# Reading a helical interface on a DUF7793 domain

The target is a DUF7793 domain-containing protein from Bacteroidota, and the binder is a 77-residue minibinder. Nothing described here was made or tested in a laboratory; structures and binding effects alike are computed predictions.

Target sequence: MTENKDIEAKDILSKFKITKKLDYATIYRHKSRNIVMVKYSNSSIIDIANAVEISKNSQFAADLNRPVFALTVPGQYSEITSEAREFFGKDHFNQIVIQATAIIIKDLTHRITFNLYLKFNKPISPIIAFKSIPEAYNWLIDKGAK

Starting binder sequence: SDDEEEEDREFFLRILESRGYNFTSEEVEAILRRYEELEDENPDGDFELRDFLDKLRSKDGISSETIDALLDFFRNL

This is the structural model for those sequences.
């Protein structure tokens, strides 16, 4: 079961190309769909300057004439400062332009905390955490990522 | 694994305690188990919060006081 999910994840990831490589994150664009993926480096601590740069490069990767979808893959032990979180929460691209965001959170406790928090604090666009890339990717397709 | 489940329970208990909430280990186990079952039944992640809470109360015996505390915890994150 896990092996099949890993094989499917590799196949899905092969459909993305790097558009920008930063020290703390790599920005990808899906080859045929309007999906932007951000993969955070392991042990990265994302401050507000990093968040601004990530938003800018994600916009460069997106086709802004179509609905934009996001896939976020945290690194092991990656963190986001309070100021960066506040920036993402107010950022027009992240809150309005992106139509849906899937985030990979493998750990059950963090995932339940994240998803239930958002049921109380609903964002303008849907955001959901998934335990695997295939689940997240399929959800984005279902939400209309073309 | 059993070790990962124990780590999940201890981590969640520690978060709750740090925010002033005193849940029992049995309550945390039920919350995590119930969530995971609903997540498996709804791979698109679109189950309703009300359904989760109703099942905690009706199937897991979680008291209304504990449900209210859980809601308060998530509301104030």
């Amino acid at each position: 079961m896990t092996e099949n999910k890993d094989i499917e994840a590799k196949d899905i990831l092969s459909k993305f190309k790097i558009t920008k490589k930063l020290d703390y994150a790599t920005i990808y664009r899906h080859k045929s769909r309007n999906i932007v993926m951000v993969k955070y480096s392991n042990s990265s601590i994302i401050d507000i300057a990093n968040a601004v740069e990530i938003s800018k490069n994600s916009q460069f990767a997106a086709d802004l004439n179509r609905p934009v979808f996001a896939l976020t893959v945290p690194g092991q032990y990656s963190e986001i400062t309070s100021e960066a979180r506040e920036f993402f929460g107010k950022d027009h691209f992240n809150q309005i332009v992106i139509q849906a965001t899937a985030i990979i959170i493998k750990d059950l406790t963090h995932r339940i905390t994240f998803n239930l928090y958002l049921k109380f604090n609903k964002p303008i666009s849907p955001i959901i955490a998934f335990k695997s890339i295939p689940e997240a990717y399929n959800w984005l397709i279902d939400k209309g990522a073309k | 694994s059993d070790d990962e489940e124990e780590e999940d329970r201890e981590f969640f208990l520690r978060i709750l305690e740090s925010r002033g909430y005193n849940f029992t280990s049995e309550e945390v186990e039920a919350i995590l188990r119930r969530y995971e079952e609903l997540e498996d039944e709804n791979p698109d992640g679109d189950f309703e919060l009300r359904d989760f809470l109703d099942k905690l109360r009706s199937k897991d015996g979680i008291s209304s006081e504990t449900i209210d505390a859980l809601l308060d915890f998530f509301r104030n994150l």

The site poses a mixed chemical problem. Its core is a target helix that shows a greasy face, built from Leu108, Ile112, Leu116 and Phe120, with Tyr117 close by. Charge surrounds that face: Asp107 at one end, Arg111 along the side, Lys119 towards the other end. A neighbouring loop adds Tyr77, Glu79 and Ile80. A binder therefore has to bury hydrophobic surface while meeting acids and bases in the right places. The starting design does this with four helices, and each round below alters the parent sequence, meaning the best design so far.

## Round 1: Leu77→Asp

Variant Leu77→Asp behaves as a compromised binder in the predictions, plainly below the parent sequence, which stays in place. Leu77 sits at the binder's C-terminal end, just past the fourth helix, where it rests against the target's Tyr117. With Asp there, the model no longer settles on a placement, so no new contacts can be read. A likely reason is that a charged side chain is a poor replacement for a greasy one beside an aromatic ring.

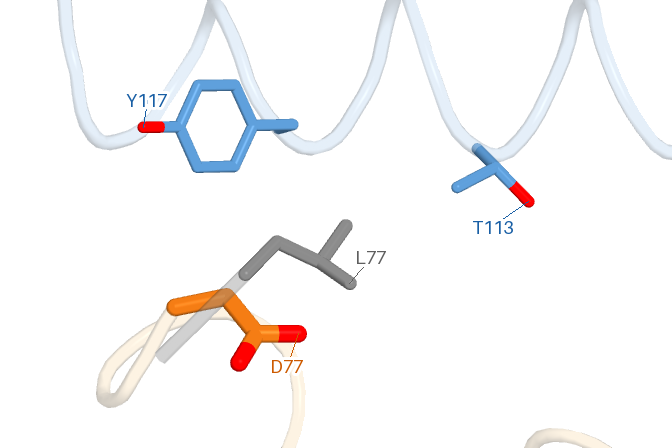
Close-up of Leu77→Asp, with the old side chain in gray, the new one in orange and target residues Thr113 and Tyr117 in blue. The close-ups each come from a single predicted structure, whose polar contacts are dashed; the discussion ignores those that don't recur across predictions.

## Round 2: Ser18→Arg, Gly45→Pro, Leu49→Val

Should the binder carry Ser18→Arg, Gly45→Pro and Leu49→Val together, its affinity for the target is predicted to rise, by a plain margin. All three are carried forward. Position 18, on the first helix, has no lasting contact before or after. In the loop, Gly45 only grazes the target, whereas Pro45 lies against Ile128 and Phe130. Val49, on the third helix, keeps Leu49's contacts with Lys119 and Phe120. Nearby, the binder's Asp46 gains a salt bridge with Lys119, while Phe47 loses its packing there. The extra loop contacts may help, but the three substitutions are not separated.

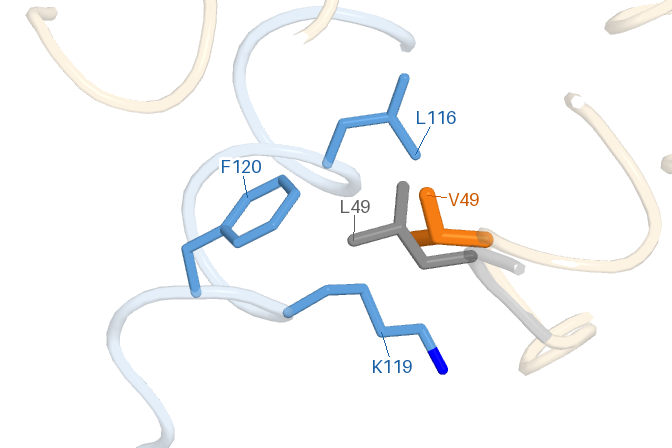
Close-up of Leu49→Val, with target residues Leu116, Lys119 and Phe120.

## Round 3: Asp8→Gln, Phe12→Leu, Leu32→Gln

If Asp8→Gln, Phe12→Leu and Leu32→Gln are made together, predicted binding is likely to be far poorer, and the parent sequence stands. In that parent, Asp8 on the first helix holds Thr109 through a backbone hydrogen bond, though its acid lies near the target's Asp107. Phe12 packs on Thr109, and Leu32, on the second helix, covers Leu108 and Ile112. The variant has no dependable modelled placement. Putting a polar Gln over two greasy residues is a plausible contributor, but the trio cannot be untangled.

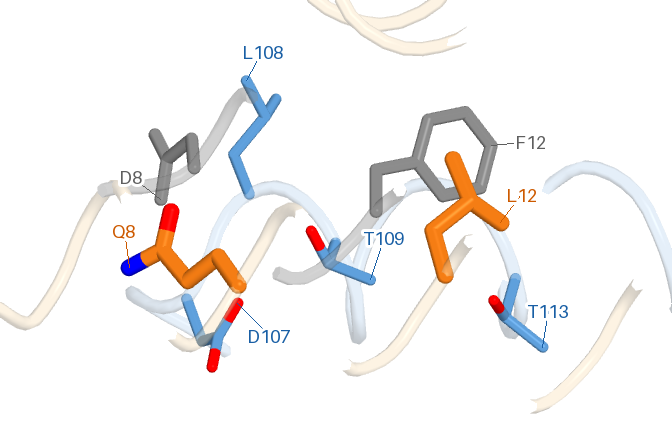
Close-up of Asp8→Gln and Phe12→Leu, with target residues Asp107, Leu108, Thr109 and Thr113.

## Round 4: Asp8→Gln

Variant Asp8→Gln, now on its own, behaves as a compromised binder in the predictions, plainly weaker than the parent sequence, which is kept. The substitution takes a negative charge away from the target's Asp107, which sounds favorable. The backbone hydrogen bond from position 8 to Thr109 survives. The Gln side chain, however, makes no lasting contact of its own, so relief of the charge clash brings no visible new hold. The contacts do not account for the drop.

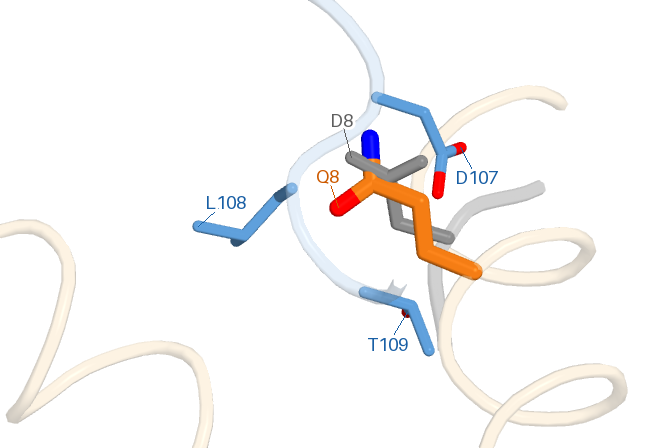
Close-up of Asp8→Gln, with target residues Asp107, Leu108 and Thr109.

## Round 5: Ile31→Met, Arg75→Phe

Should the binder carry Ile31→Met and Arg75→Phe, its affinity for the target is predicted to fall a long way, and neither is kept. Ile31, on the second helix, merely grazes the target's Ile112. Arg75, on the fourth helix, lies along Phe120. The model finds no reliable placement for the double variant, so there is nothing to compare contact by contact. Phe might have been expected to suit an aromatic neighbour, and the known contacts do not explain why the pair fares so badly.

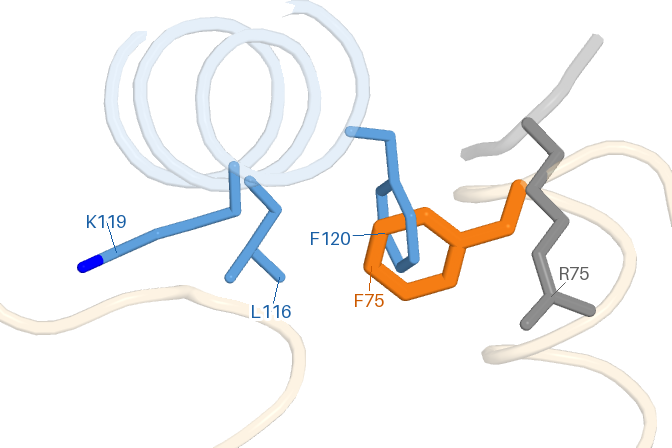
Close-up of Arg75→Phe, the variant laid onto the earlier design's pose, with target residues Leu116, Lys119 and Phe120.

## Round 6: Phe11→Gly, Glu39→Gln, Phe74→Gln

If Phe11→Gly, Glu39→Gln and Phe74→Gln are made, predicted binding is likely to be far poorer; the parent sequence is unchanged. Three kinds of contact are at stake. Phe11, on the first helix, packs on Thr109 and His110. Glu39, on the second, forms a salt bridge with Arg111. Phe74, on the fourth, covers Ile112, Thr113, Leu116 and Phe120. The substitutions remove two aromatic rings and one charge, and the modelled placement becomes unreliable. Lost greasy surface probably matters, though no single change can be blamed.

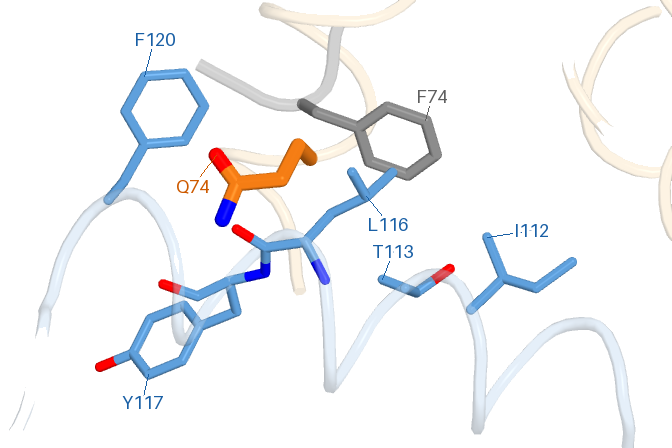
Close-up of Phe74→Gln, with target residues Ile112, Thr113, Leu116, Tyr117 and Phe120.

## Round 7: Asp8→Gln, Glu26→Asp

Variant Asp8→Gln with Glu26→Asp behaves as a plainly compromised binder in the predictions, and the parent sequence stays. Gln8 keeps the backbone hydrogen bond to Thr109 and this time also packs on Leu108. Glu26, on the second helix, has no lasting target contact, and neither does Asp26. On paper the interface loses nothing and gains a little, so the contacts leave the result unexplained.

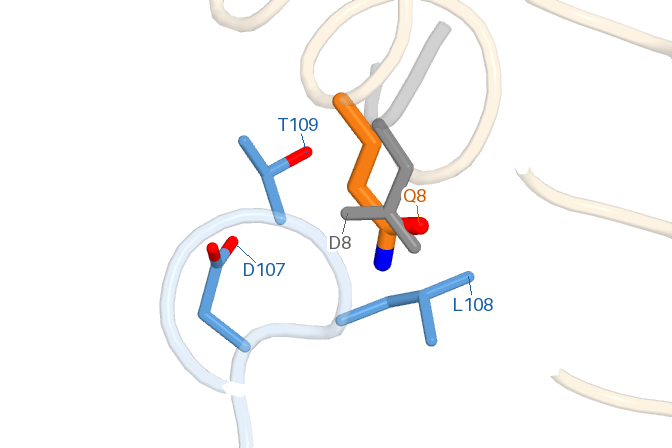
Close-up of Asp8→Gln, with target residues Asp107, Leu108 and Thr109.

## Round 8: Glu7→Asn, Glu36→Met

Should the binder carry Glu7→Asn and Glu36→Met, its affinity for the target is predicted to rise plainly, and both enter the parent sequence. Glu7, on the first helix, has no lasting contact; Asn7 packs on Tyr77 and hydrogen-bonds to it. On the second helix, Met36 covers Leu108 as Glu36 did, but with a greasy side chain, a natural match for leucine. Phe11 also reaches Tyr77 and Glu79, and Phe12 reaches Thr113. In exchange, the binder loses Asp40's salt bridge with Lys131 and contacts from Asp44 and Pro45. The shares of the two substitutions remain unknown.

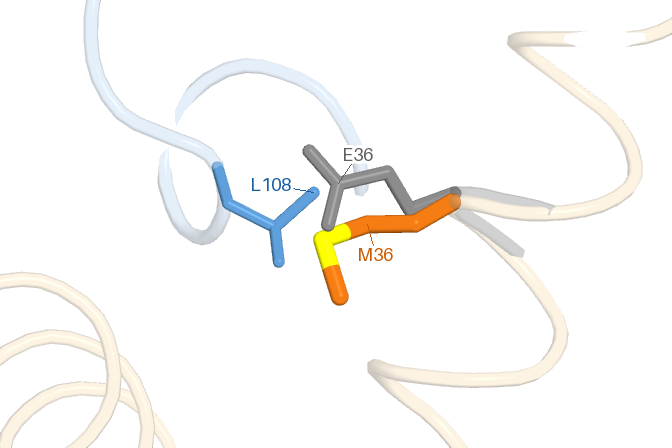
Close-up of Glu36→Met, the old binder laid onto the new pose, with target residue Leu108.

## Round 9: Phe12→Tyr, Glu39→Met, Phe73→Met

If Phe12→Tyr, Glu39→Met and Phe73→Met are made, predicted binding is likely to be far poorer, so none is retained. The modelled pose shifts. Tyr12 exchanges Thr109 for His110 while keeping Thr113, and Met73, on the fourth helix, still packs on Thr113 as Phe73 did. Met39 has no lasting contact where Glu39 paired with Arg111. The first helix also loses Asp8's backbone bond to Thr109, despite new contacts with Lys106 and Asp107. Met cannot answer arginine's charge, which is one likely cost among several.

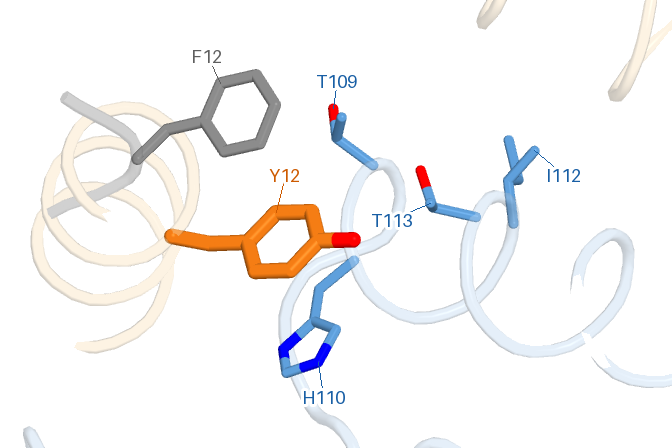
Close-up of Phe12→Tyr, with target residues Thr109, His110, Ile112 and Thr113.

## Round 10: Arg18→Tyr, Pro45→Asp

Variant Arg18→Tyr with Pro45→Asp behaves as a badly compromised binder in the predictions, and the parent sequence holds. Arg18 now forms a salt bridge with the target's Glu79, which Tyr18 cannot replace. Asp45 keeps the loop's backbone hydrogen bond to Lys119, adds a salt bridge with it and packs on Ile128. Asn7 and Phe11 meanwhile lose Tyr77. The loss of positive charge facing Glu79 may outweigh the new pairing at Lys119, but the two substitutions are tested only together.

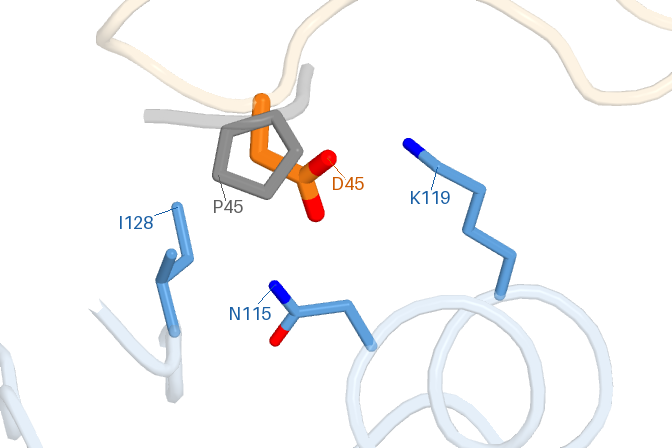
Close-up of Pro45→Asp, the old binder laid onto the new pose, with target residues Asn115, Lys119 and Ile128.

## Round 11: Phe12→Leu, Arg14→Ser, Asp44→Gly

Should the binder carry Phe12→Leu, Arg14→Ser and Asp44→Gly, its affinity for the target is predicted to fall plainly, and the parent sequence is kept. Leu12 retains Thr109 but gives up Thr113. Arg14, on the first helix, pairs with Glu79 and hydrogen-bonds to the backbone of Tyr77; Ser14 does neither. Gly44, in the loop, only skims Phe130 and Trp139. Asn7 and Phe11 again let go of Tyr77. The short, uncharged serine plausibly weakens the hold on this loop, though the other changes may contribute.

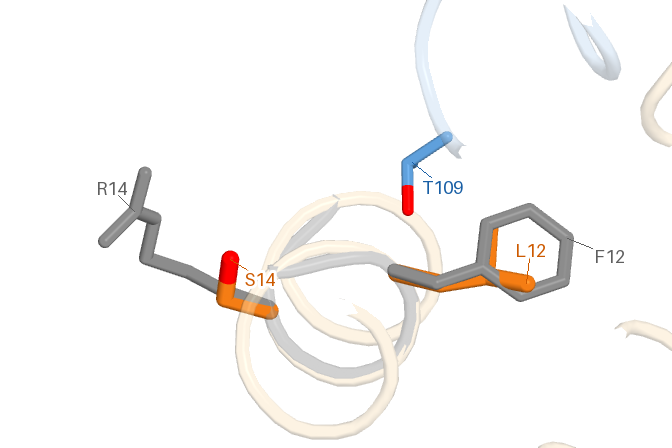
Close-up of Phe12→Leu and Arg14→Ser, the old binder laid onto the new pose, with target residue Thr109.

## Round 12: Asp8→Gln

If Asp8→Gln is made in the present parent sequence, predicted binding is likely to be far better, and Gln8 is carried forward. Asp8 offers a backbone hydrogen bond to Thr109 while holding its charge near Asp107. Gln8 keeps that backbone bond, packs on Asp107, and adds side-chain hydrogen bonds to Thr109, including one to its backbone. The same substitution ranks lower in rounds 4 and 7, where these side-chain bonds are absent. The inference is that a neutral, polar side chain pays off here when it engages Thr109, in a background that now includes Asn7 and Met36.

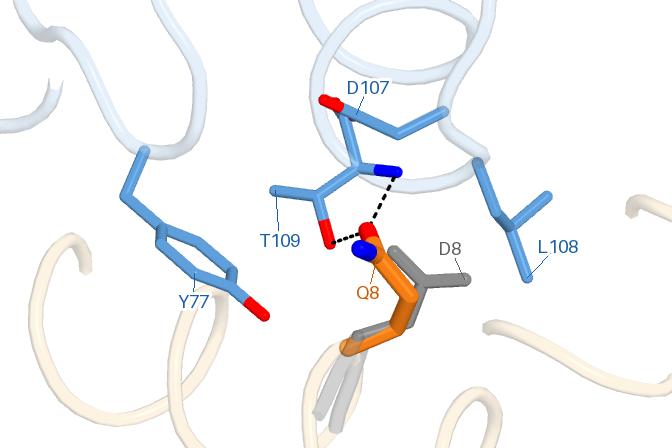
Close-up of Asp8→Gln, with target residues Tyr77, Asp107, Leu108 and Thr109.

## Round 13: Glu10→Asp, Leu32→Gln, Phe52→Leu

Variant Glu10→Asp, Leu32→Gln and Phe52→Leu behaves as a severely compromised binder in the predictions, and the parent sequence remains. Position 10 has no lasting contact either way. Gln32 touches the same Leu108 and Ile112 as Leu32, but polar against greasy is a poorer match and may explain part of the fall. On the third helix, Phe52 grazes Ile112 and Leu52 grazes Leu116. Elsewhere, Asn7, Arg14 and Arg19 lose polar contacts with Tyr77, Glu79 and Ile80 respectively.

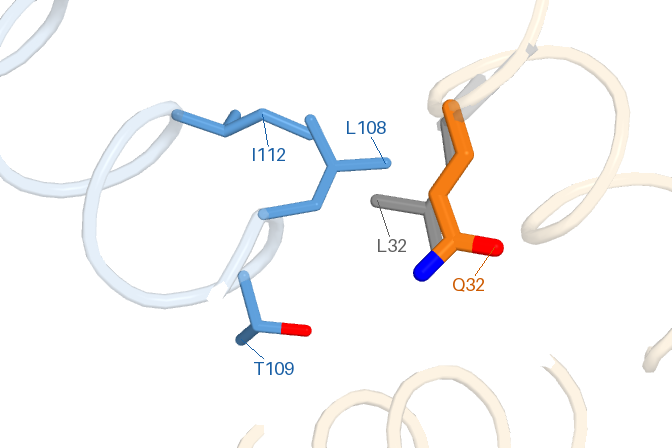
Close-up of Leu32→Gln, the old binder laid onto the new pose, with target residues Leu108, Thr109 and Ile112.

## Round 14: Phe11→Pro, Glu39→Asp, Phe74→Leu

Should the binder carry Phe11→Pro, Glu39→Asp and Phe74→Leu, its affinity for the target is predicted to fall sharply; nothing is carried over. Phe11 packs on Tyr77, Glu79, Thr109 and His110, Glu39 pairs with Arg111, and Phe74 covers Ile112, Leu116 and Phe120. The variant yields no trustworthy placement. Asp39 retains the charge but is shorter, and Leu74 remains greasy but is smaller. Proline within a helix is the most disruptive change by general chemistry, yet its share is not isolated.

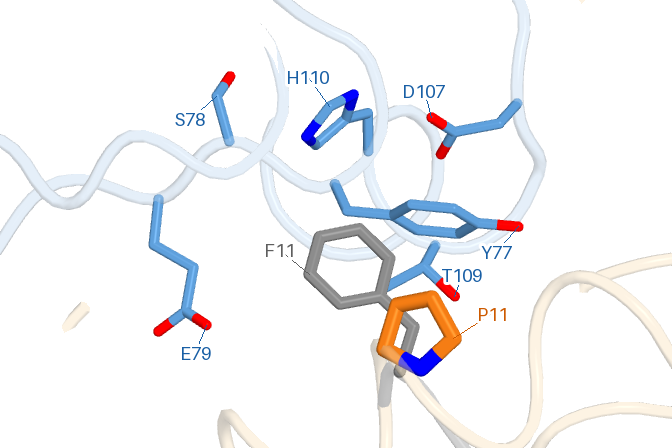
Close-up of Phe11→Pro, the variant laid onto the earlier design's pose, with target residues Tyr77, Ser78, Glu79, Asp107, Thr109 and His110.

## Round 15: Phe11→Trp, Leu32→Ile, Asn76→Thr

If Phe11→Trp, Leu32→Ile and Asn76→Thr are made, predicted binding is likely to be much poorer, and the parent sequence stands. Trp11 is aromatic like Phe11 but bulkier, and Ile32 is as greasy as Leu32 but differently branched. Asn76, on the fourth helix, gives a backbone hydrogen bond to the target's Ser82. The model cannot place the variant with confidence. Trp's extra size may be hard to fit among Phe11's several neighbours, but this is a tentative reading of a combined change.

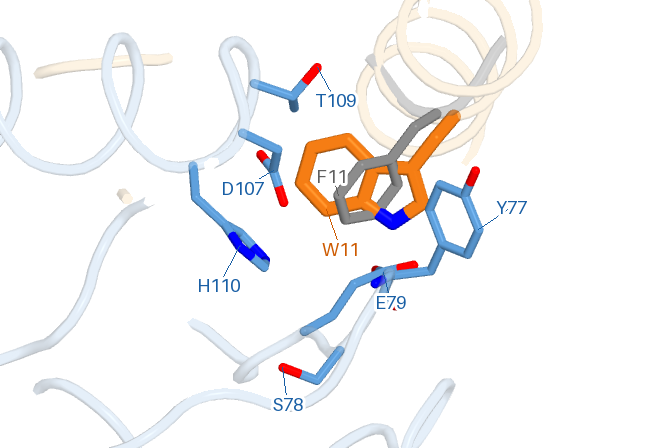
Close-up of Phe11→Trp, the variant laid onto the earlier design's pose, with target residues Tyr77, Ser78, Glu79, Asp107, Thr109 and His110.

## Round 16: Tyr35→Asp

Variant Tyr35→Asp behaves as a heavily compromised binder in the predictions, and the parent sequence is unchanged. Tyr35 sits mid-interface on the second helix, packing on Leu108, Arg111, Ile112 and Leu116 and hydrogen-bonding to Asn115. With Asp, the modelled placement is no longer dependable. Because this substitution stands alone, the loss belongs to it: a small charged side chain probably cannot supply the greasy, aromatic surface that Tyr35 provides.

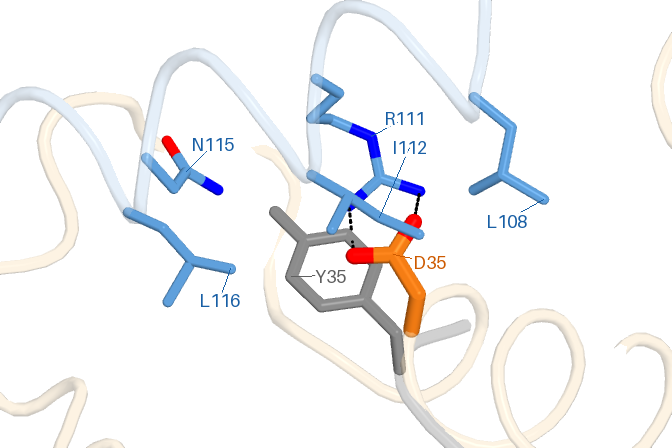
Close-up of Tyr35→Asp, with target residues Leu108, Arg111, Ile112, Asn115 and Leu116.

## Round 17: Phe12→Leu, Arg14→Gly, Glu37→Gln

Should the binder carry Phe12→Leu, Arg14→Gly and Glu37→Gln, its affinity for the target is predicted to rise plainly, and all three join the parent sequence. Leu12 keeps Thr109 but leaves Thr113. Gly14 drops Arg14's salt bridge with Glu79, and position 37, on the second helix, has no lasting contact before or after. Arg18 gains packing on Ile45, whereas Phe11, Leu32 and Phe73 each lose a contact. The tally does not explain the gain, and the three changes are not separated.

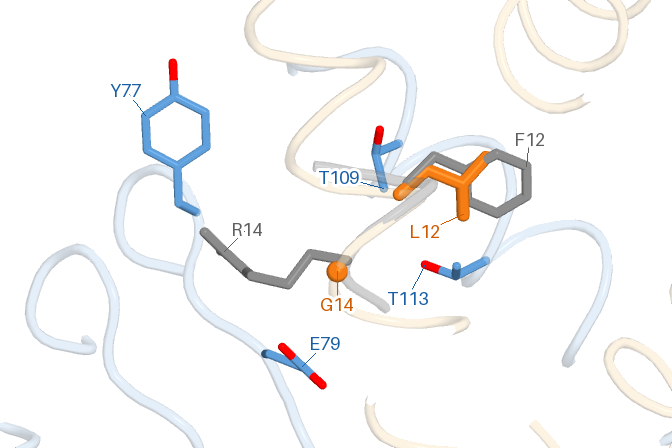
Close-up of Phe12→Leu and Arg14→Gly, with target residues Tyr77, Glu79, Thr109 and Thr113.

## The final design

The best design is the product of round 17, predicted to bind far better than the starting sequence.

Final binder sequence: SDDEEENQREFLLGILERRGYNFTSEEVEAILRRYMQLEDENPDPDFEVRDFLDKLRSKDGISSETIDALLDFFRNL

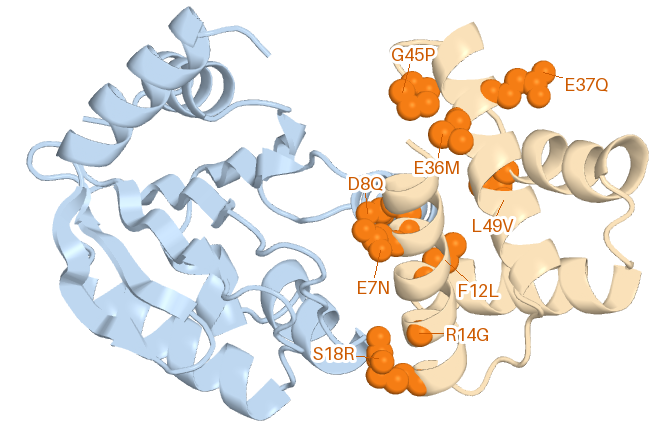
The whole final complex, with the target in pale blue, the binder in pale orange and the side chains that differ from the start as orange spheres.

## What this target wants from a binder

The predictions favor a greasy centre with well-placed polar contacts around it. Tyr35 is the clearest anchor: it should stay aromatic, and an acid there is heavily penalized. Position 77 favors a hydrophobic residue beside Tyr117 and also tolerates an acid poorly. Phe11, Leu32 and Phe74 line the same surface. Every alternative tried at them comes out far worse, but always in company, so keeping them is prudent rather than proven. Met36 suits Leu108, and Val49 does Leu49's work against Lys119 and Phe120.

Charge needs matching. Glu39 faces Arg111, and each set of changes that replaces it ranks far lower. Arg18 faces Glu79 and is worth keeping; Arg14 is dispensable in the final combination, although losing it accompanies a weaker result in round 11. Near Asp107 and Thr109, a neutral side chain that can hydrogen-bond is preferred at position 8, but only in the later background; Asn7 offers similar polar contact to Tyr77.

Position 12 is the least settled, since leucine appears in both weaker and stronger combinations. The things to avoid are polar or charged replacements on the greasy face, uncharged ones opposite Arg111, and the assumption that a substitution keeps its value when its neighbours change.